Student: A histidine sits on one strand of the site, close to a cluster of leucines and isoleucines. The target is protein CEPU-1 from Trichonephila, possibly just one domain of it.

Its sequence is: MYCKKMEHALKRQQNFQVPFFAETASNLTVAEGRTATLPCVVENLGNYRLAWIHKDRHNLLTLHDQVITRNPRISIHHNNYRSWWLEIKDVKLEDSGHYMCQINTAPMISQTRHLEVVGNV

The starting nanobody is: EVQLQASGGGLVQAGGSLRLSCAASGRTSRIISIAWFRQAPGKEREFVTAISLSDGDTSYTDSVKGRFTISRDNAKNTVYLEMNSLKPEDTAVYYCATFLFYSPNYRVLEGFAEYWGQGTQVTVSS

In silico complex, binder last:
């Protein structure tokens, strides 16, 4: 009976309705001129919002499903508010850097990936 | 790990001026921008102005453009808000908050603040 009470407590924690990242962040390497696709997979997003930030440039790229940056090569996509991905078309060497997916929980949670853009030789 | 001390509020006649300060202490090296928000009695908290600590870029909500000026002193980890030509509708508690990014508009970004100050009361009498 103790195991069933523990199991119910764990299920209640899992049903806490707090967003969490379903995958660990991995780094990406993309050839210059190709499209970079940076994933962020979130469970229980609910009414929270997701933002993408270029950490090295300190600027907000997207807010939820809206593109905030004036960079025309950037777009944001999702599947049912769970699987999100930031696209950077026609990547340039200057696009290399750290990209952060941030959720506006209290406290905020985030996941950072490094994008390495390599030259075509 | 970051503490924000907002100060400089007070009572002033319409048309008067005040200078608010937001001093950051603790692990401040990660702060990218500081923004001011205000909350009037019975109203939602709203964005006022923000400044980037990395390059000094500023943004302002429309109702304060030309009257309010935000500035920074990176050596002191302090941001200042000069408020001129104050109106009764500027009456509010003013809060400063830190962010890990800069945006030209913070209106819908309140939930992305990392740390908040305790607020300082500004009262503008007619």
């Amino acid at each position: 009976m103790y195991c069933k009470k523990m199991e119910h407590a764990l299920k209640r924690q899992q049903n806490f309705q707090v967003p969490f990242f379903a995958e660990t962040a991995s780094n990406l390497t993309v050839a210059e001129g190709r499209t970079a696709t940076l994933p962020c997979v979130v469970e229980n997003l609910g009414n929270y919002r997701l933002a993408w930030i270029h950490k090295d440039r300190h600027n907000l790229l997207t807010l939820h499903d809206q593109v905030i940056t004036r960079n025309p090569r950037i777009s944001i996509h999702h599947n049912n508010y769970r699987s999100w991905w930031l696209e950077i078309k026609d990547v340039k060497l200057e696009d290399s850097g750290h990209y952060m997916c941030q959720i506006n929980t209290a406290p905020m949670i985030s996941q950072t990936r490094h994008l390495e853009v390599v030259g075509n030789v | 790990e970051v503490q924000l001390q907002a100060s400089g509020g007070g009572l002033v006649q319409a048309g008067g001026s005040l200078r608010l300060s937001c001093a950051a202490s603790g692990r401040t090296s990660r702060i990218i921008s500081i923004a001011w928000f205000r909350q009037a009695p019975g109203k939602e908290r709203e964005f006022v102005t923000a400044i980037s600590l990395s390059d000094g870029d500023t943004s302002y909500t429309d109702s304060v453009k030309g009257r309010f000026t935000i500035s920074r002193d990176n050596a002191k980890n302090t941001v200042y808000l000069e408020m001129n030509s104050l109106k009764p509708e500027d009456t509010a508690v003013y809060y400063c908050a830190t962010f890990l990014f800069y945006s030209p508009n913070y209106r819908v970004l309140e939930g992305f603040a990392e740390y908040w100050g305790q607020g300082t009361q500004v009262t503008v009498s007619s």

How should I read the swaps?

Tutor: Each variant is compared with the parent, the best design so far. Numbering runs sequentially along each chain, with no antibody scheme. All structures and effects here come from prediction, and real binding may differ.

Student: What does A113->F, in the binder's CDR3, do to the interaction?

Tutor: It is predicted to loosen it greatly. The alanine only grazes target M108, and with phenylalanine there is no reliable placement of the binder. The loop may lack room for a ring here.

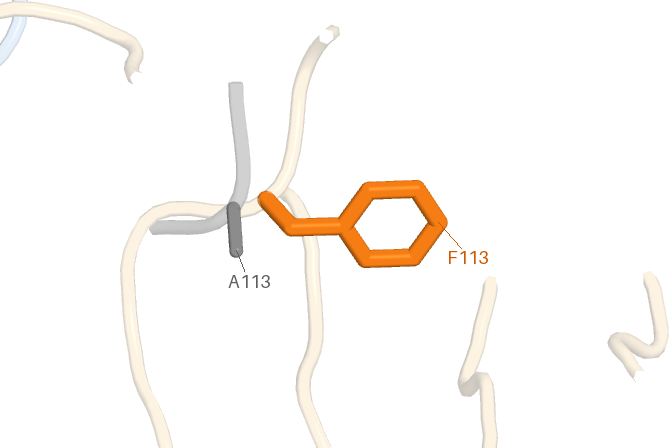
A113->F laid onto the parent's pose, with the old side chain gray and the new one orange; target residues, blue in close-ups, are too distant to be drawn here. Throughout, dashed lines are the polar contacts of just the one model drawn; only those that persist from model to model count as bonds in the text.

Student: Quick check on F112->R, also in CDR3: gain, loss, or wash?

Tutor: A large predicted loss. The phenylalanine nestles among target R49, A51, L63, Q102, N104 and M108. With arginine, the binder docks differently and this residue lies against target L60 and I68. A long, charged chain seems a poor substitute for a flat, nonpolar ring.

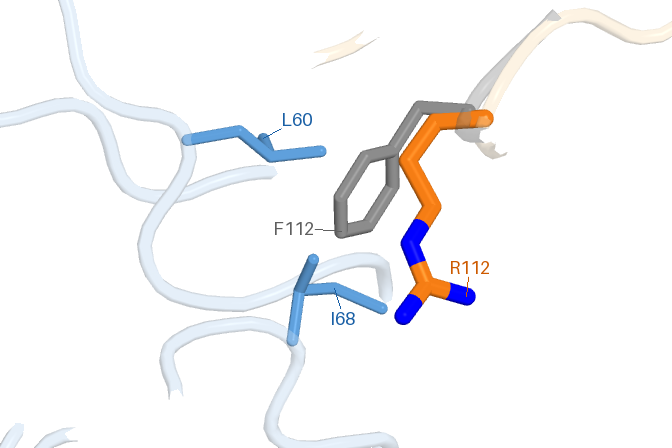
F112->R with target L60 and I68, the old binder laid onto the new pose.

Student: Is F101->L, in CDR3, likely to harm binding?

Tutor: Yes, the prediction is much worse. The phenylalanine rests on target I53 and L60, whereas the leucine variant has no dependable pose. Both side chains are hydrophobic, so the ring's size and shape probably matter too.

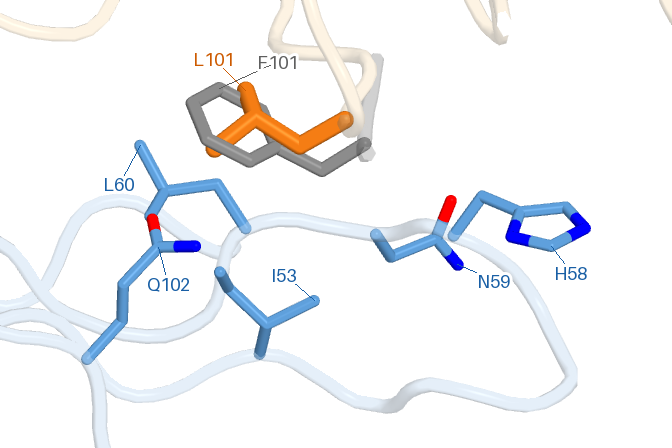
F101->L with target I53, H58, N59, L60 and Q102.

Student: Compared with the parent, does I32->L in CDR1 improve binding?

Tutor: No, predicted binding declines sharply. Both isomers lean on target H58, the histidine you mentioned, though elsewhere binder L100 loses touch with target M100. Moving the side chain's branch point might disturb the neighboring loops, but the contacts don't account for so large a drop.

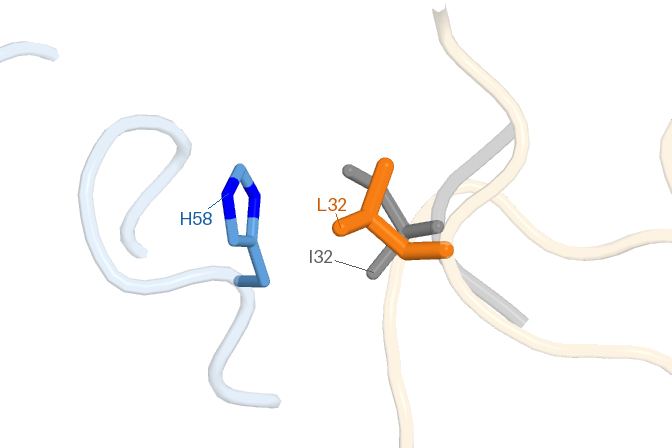
I32->L beside target H58.

Student: Tell me what F112->L does to the interaction.

Tutor: It loosens it considerably in the model. Leucine merely brushes target L60 and L63, in place of the ring's broad contact. The pose shifts, and binder L109 comes away from target L63. That suggests the ring also helps hold the surrounding loop in position.

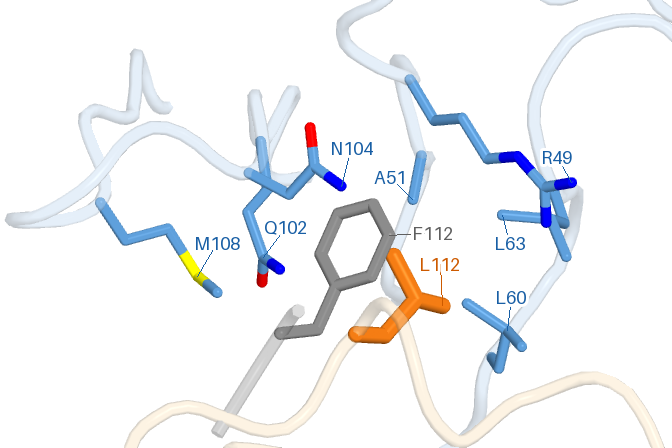
F112->L with target R49, A51, L60, L63, Q102, N104 and M108.

Student: And I32->Q: gain, loss, or wash?

Tutor: A predicted loss. Glutamine keeps the contact with target H58 and adds a hydrogen bond to it, yet the design fares worse. A new hydrogen bond need not repay the cost of taking polar groups out of water. Since leucine also falls short, isoleucine's particular shape may be what counts.

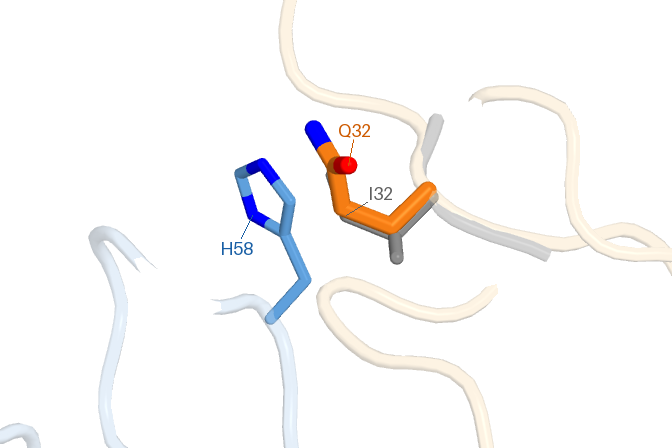
I32->Q beside target H58.

Student: Would F101->N be harmful?

Tutor: Yes, very likely, according to the model. The ring's contact with target I53 and L60 gives way to a complex with no trustworthy arrangement. Asparagine is short and polar, so it presumably cannot cover those greasy side chains.

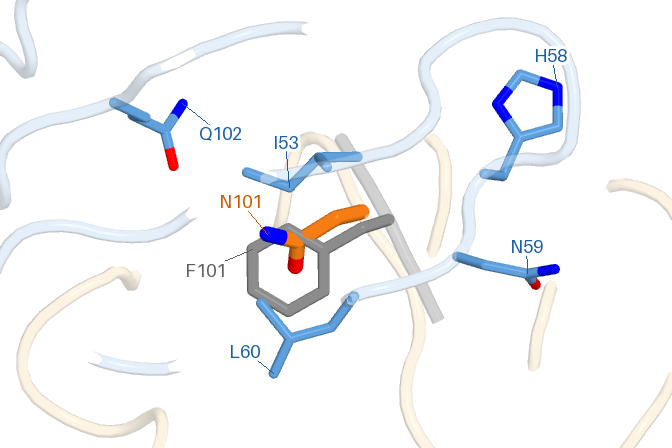
F101->N with target I53, H58, N59, L60 and Q102.

Student: Does S103->L, in CDR3, bind better than the parent?

Tutor: No, it is expected to bind far less well. The serine sits against target L60. Leucine touches target I53 and N59 as well as L60, but in a different docking arrangement. Perhaps the original pose has room only for something small, in which case the added contacts come at the expense of the overall fit.

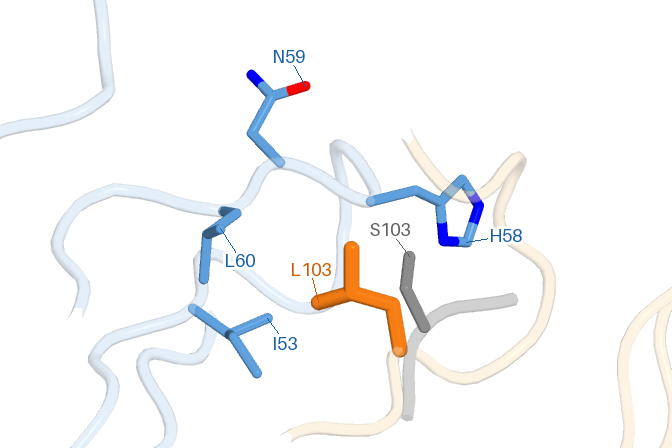
S103->L with target I53, H58, N59 and L60, the old binder laid onto the new pose.

Student: What happens to the interaction with F101->M?

Tutor: It loosens in the prediction, though less than with leucine or asparagine. Methionine holds on to target I53 but gives up L60, and binder L100 parts from target M100. Its long, flexible chain may imitate part of the ring without spanning the same surface.

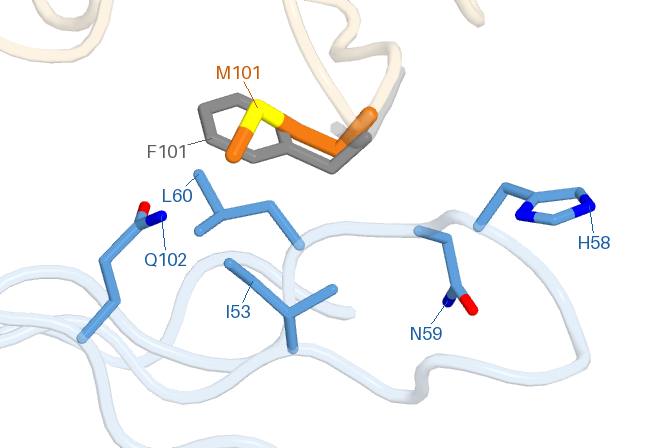
F101->M with target I53, H58, N59, L60 and Q102.

Student: Gain, loss, or wash for F112->M?

Tutor: A heavy loss, as computed. The ring's seat around target A51, L63 and M108 is replaced by no convincing pose at all. As with leucine, being hydrophobic appears insufficient without a broad, rigid face.

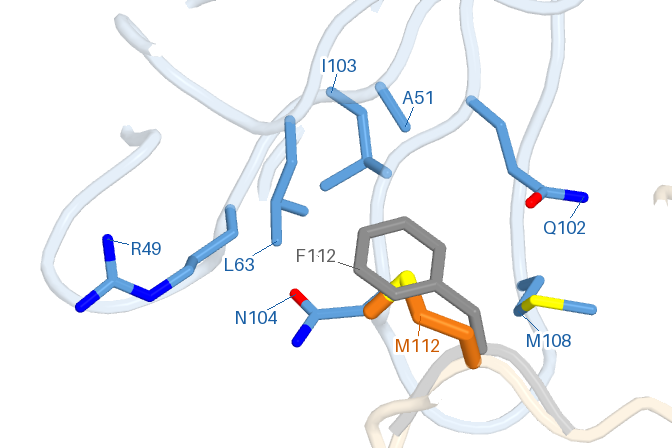
F112->M laid onto the parent's pose, with target R49, A51, L63, Q102, I103, N104 and M108.

Student: Is L109->E, in CDR3, likely to hurt?

Tutor: Yes, it is predicted to be harmful. The leucine lies across target L60 and L63, while glutamate makes no lasting contact and the pose shifts. A carboxylate probably prefers water to those leucines, which offer it no charge partner.

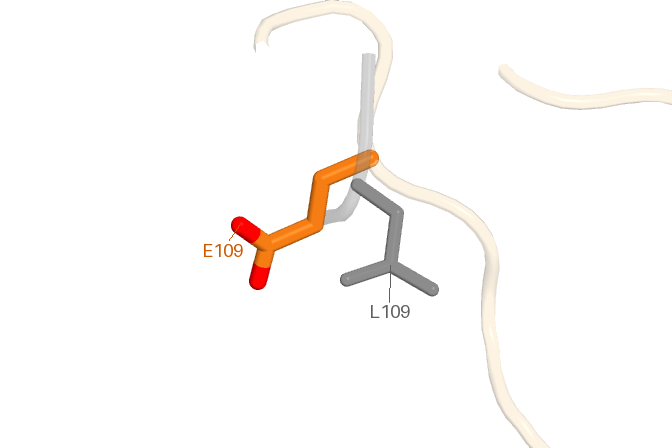
L109->E, the old binder laid onto the new pose, with no target residue near enough to draw.

Student: Against the parent, is binding improved by A113->Y?

Tutor: No, modelled binding falls steeply. Alanine's light touch on target M108 is traded for a binder that cannot be placed with confidence. Tyrosine behaves like phenylalanine here, which points to bulk as the problem, with or without a hydroxyl.

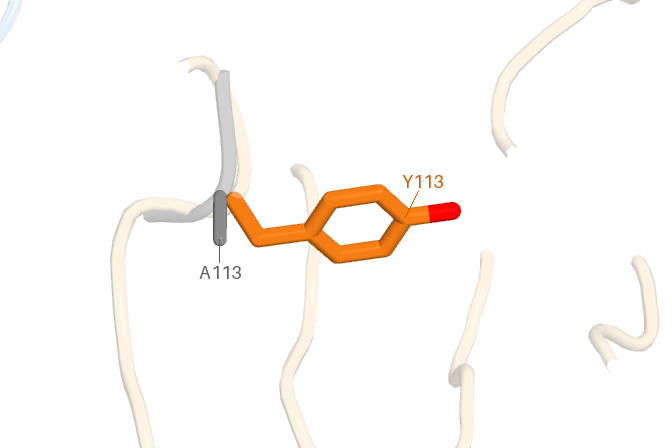
A113->Y laid onto the parent's pose, with no target residue near enough to draw.

Student: Say what F112->Y does to the interaction.

Tutor: It loosens it drastically in the prediction. Only a hydroxyl is added, yet the binder adopts another pose, with the tyrosine on target L60 and I68, away from the phenylalanine's seat. That seat may have neither space nor a hydrogen-bond partner for a polar tip.

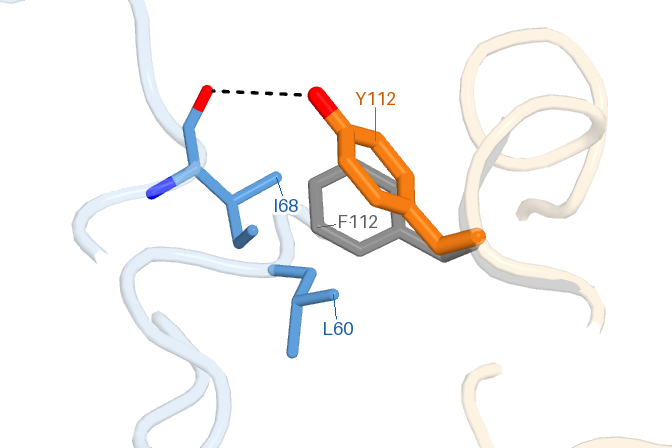
F112->Y with target L60 and I68, the old binder laid onto the new pose.

Student: What about Y102->F in CDR3: gain, loss, or wash?

Tutor: A predicted wash, so the parent keeps its tyrosine. Either residue forms hydrogen bonds from its backbone to the backbone of target H58 and L60. Those bonds don't involve the side chain, which is likely why the hydroxyl is dispensable.

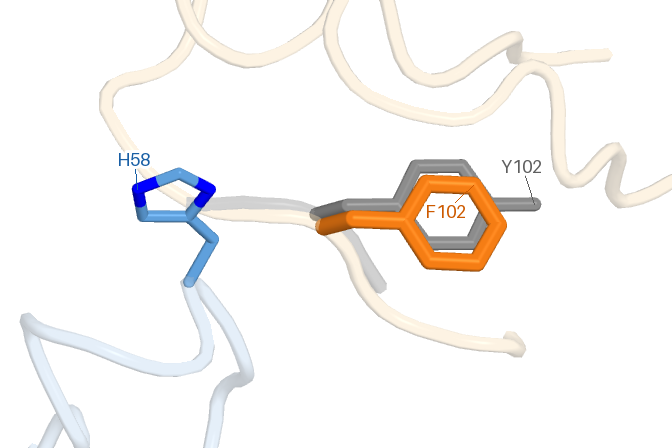
Y102->F beside target H58.

Student: Is G111->Q, in CDR3, likely to be harmful?

Tutor: Yes, strongly so in the model. The glycine just skims target N104, and glutamine leaves the binder without a credible pose. Glycine allows backbone angles that other residues resist and takes almost no space. Either property could help position the adjacent binder F112.

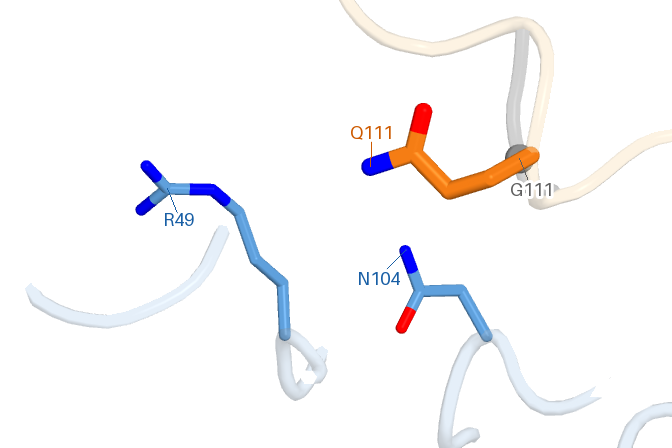
G111->Q laid onto the parent's pose, with target R49 and N104.

Student: Does V108->L, in CDR3, improve on the parent?

Tutor: Yes, predicted binding improves, and this variant becomes the parent. The valine presses on target L63, whereas leucine only lightly touches target R49 and L63, so the contacts don't explain the gain. Binder L100 also leaves target M100. Because that happens in both better and worse variants, it is a poor guide to the outcome.

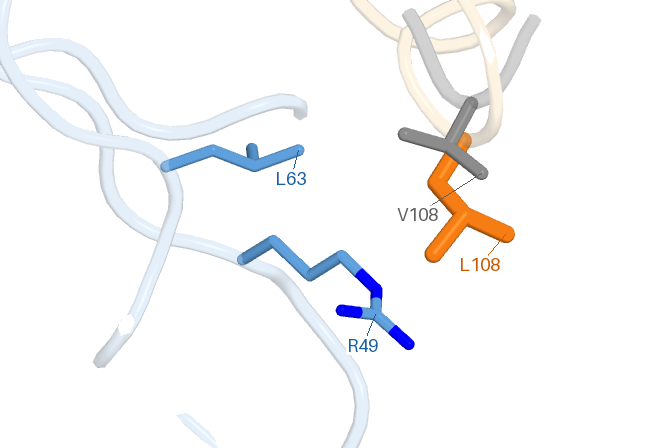
V108->L with target R49 and L63.

Student: With L108 in the binder, what does Y102->N do to the interaction?

Tutor: It is predicted to tighten it, and the swap is kept. The backbone hydrogen bonds to target H58 and L60 persist, as they do with phenylalanine. The ring is apparently unnecessary, and a smaller polar side chain may suit this spot better, although the unchanged contacts don't show why.

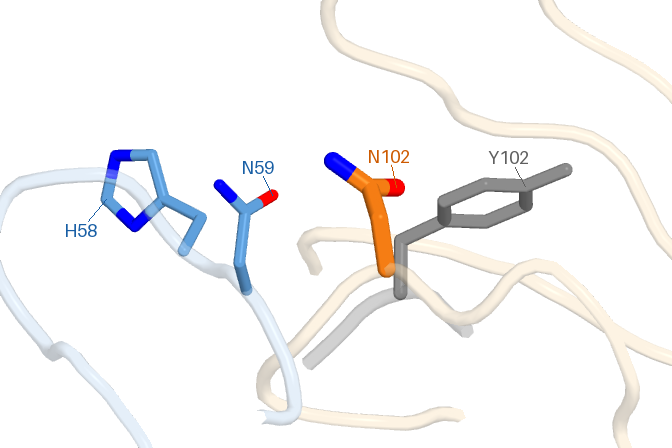
Y102->N with target H58 and N59.

Student: Which design comes out best overall?

Tutor: The one carrying both V108->L and Y102->N. It is predicted to bind far better than the starting nanobody, and its interface is modelled with confidence. It keeps the main contacts of binder I32, F101, S103, L109 and F112. In addition, binder P104 rests on target I68, and F112 reaches target L50.

Its sequence is: EVQLQASGGGLVQAGGSLRLSCAASGRTSRIISIAWFRQAPGKEREFVTAISLSDGDTSYTDSVKGRFTISRDNAKNTVYLEMNSLKPEDTAVYYCATFLFNSPNYRLLEGFAEYWGQGTQVTVSS

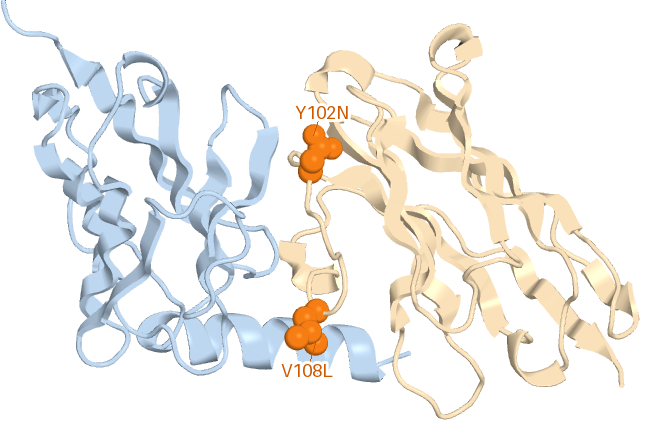
The whole final complex, with the target pale blue, the binder pale orange and the side chains changed by V108->L and Y102->N as orange spheres.

Student: So what does this target want from a binder?

Tutor: The predictions favor a CDR3 that pairs its backbone with the target strand at H58 and L60 while covering the nearby hydrophobic surface with closely fitting side chains. Binder F112 makes the broadest contact, around target R49, A51, L63, Q102, N104 and M108, and even tyrosine cannot stand in for it. Binder F101 covers target I53 and L60, where methionine is the least damaging replacement tried but still a step down. At binder position 109, nonpolar leucine suits target L60 and L63 better than glutamate does. In CDR1, isoleucine is the preferred residue at 32, against target H58.

The room for improvement appears at binder position 108, where leucine is favored over valine, and at 102, where the backbone does the bonding and asparagine is favored over tyrosine.

The predictions argue against enlarging the binder's small S103, G111 and A113, replacing either key phenylalanine, or putting charge against the target's leucines. They also caution against judging a swap by an extra hydrogen bond or added contacts, since both can accompany weaker predicted binding.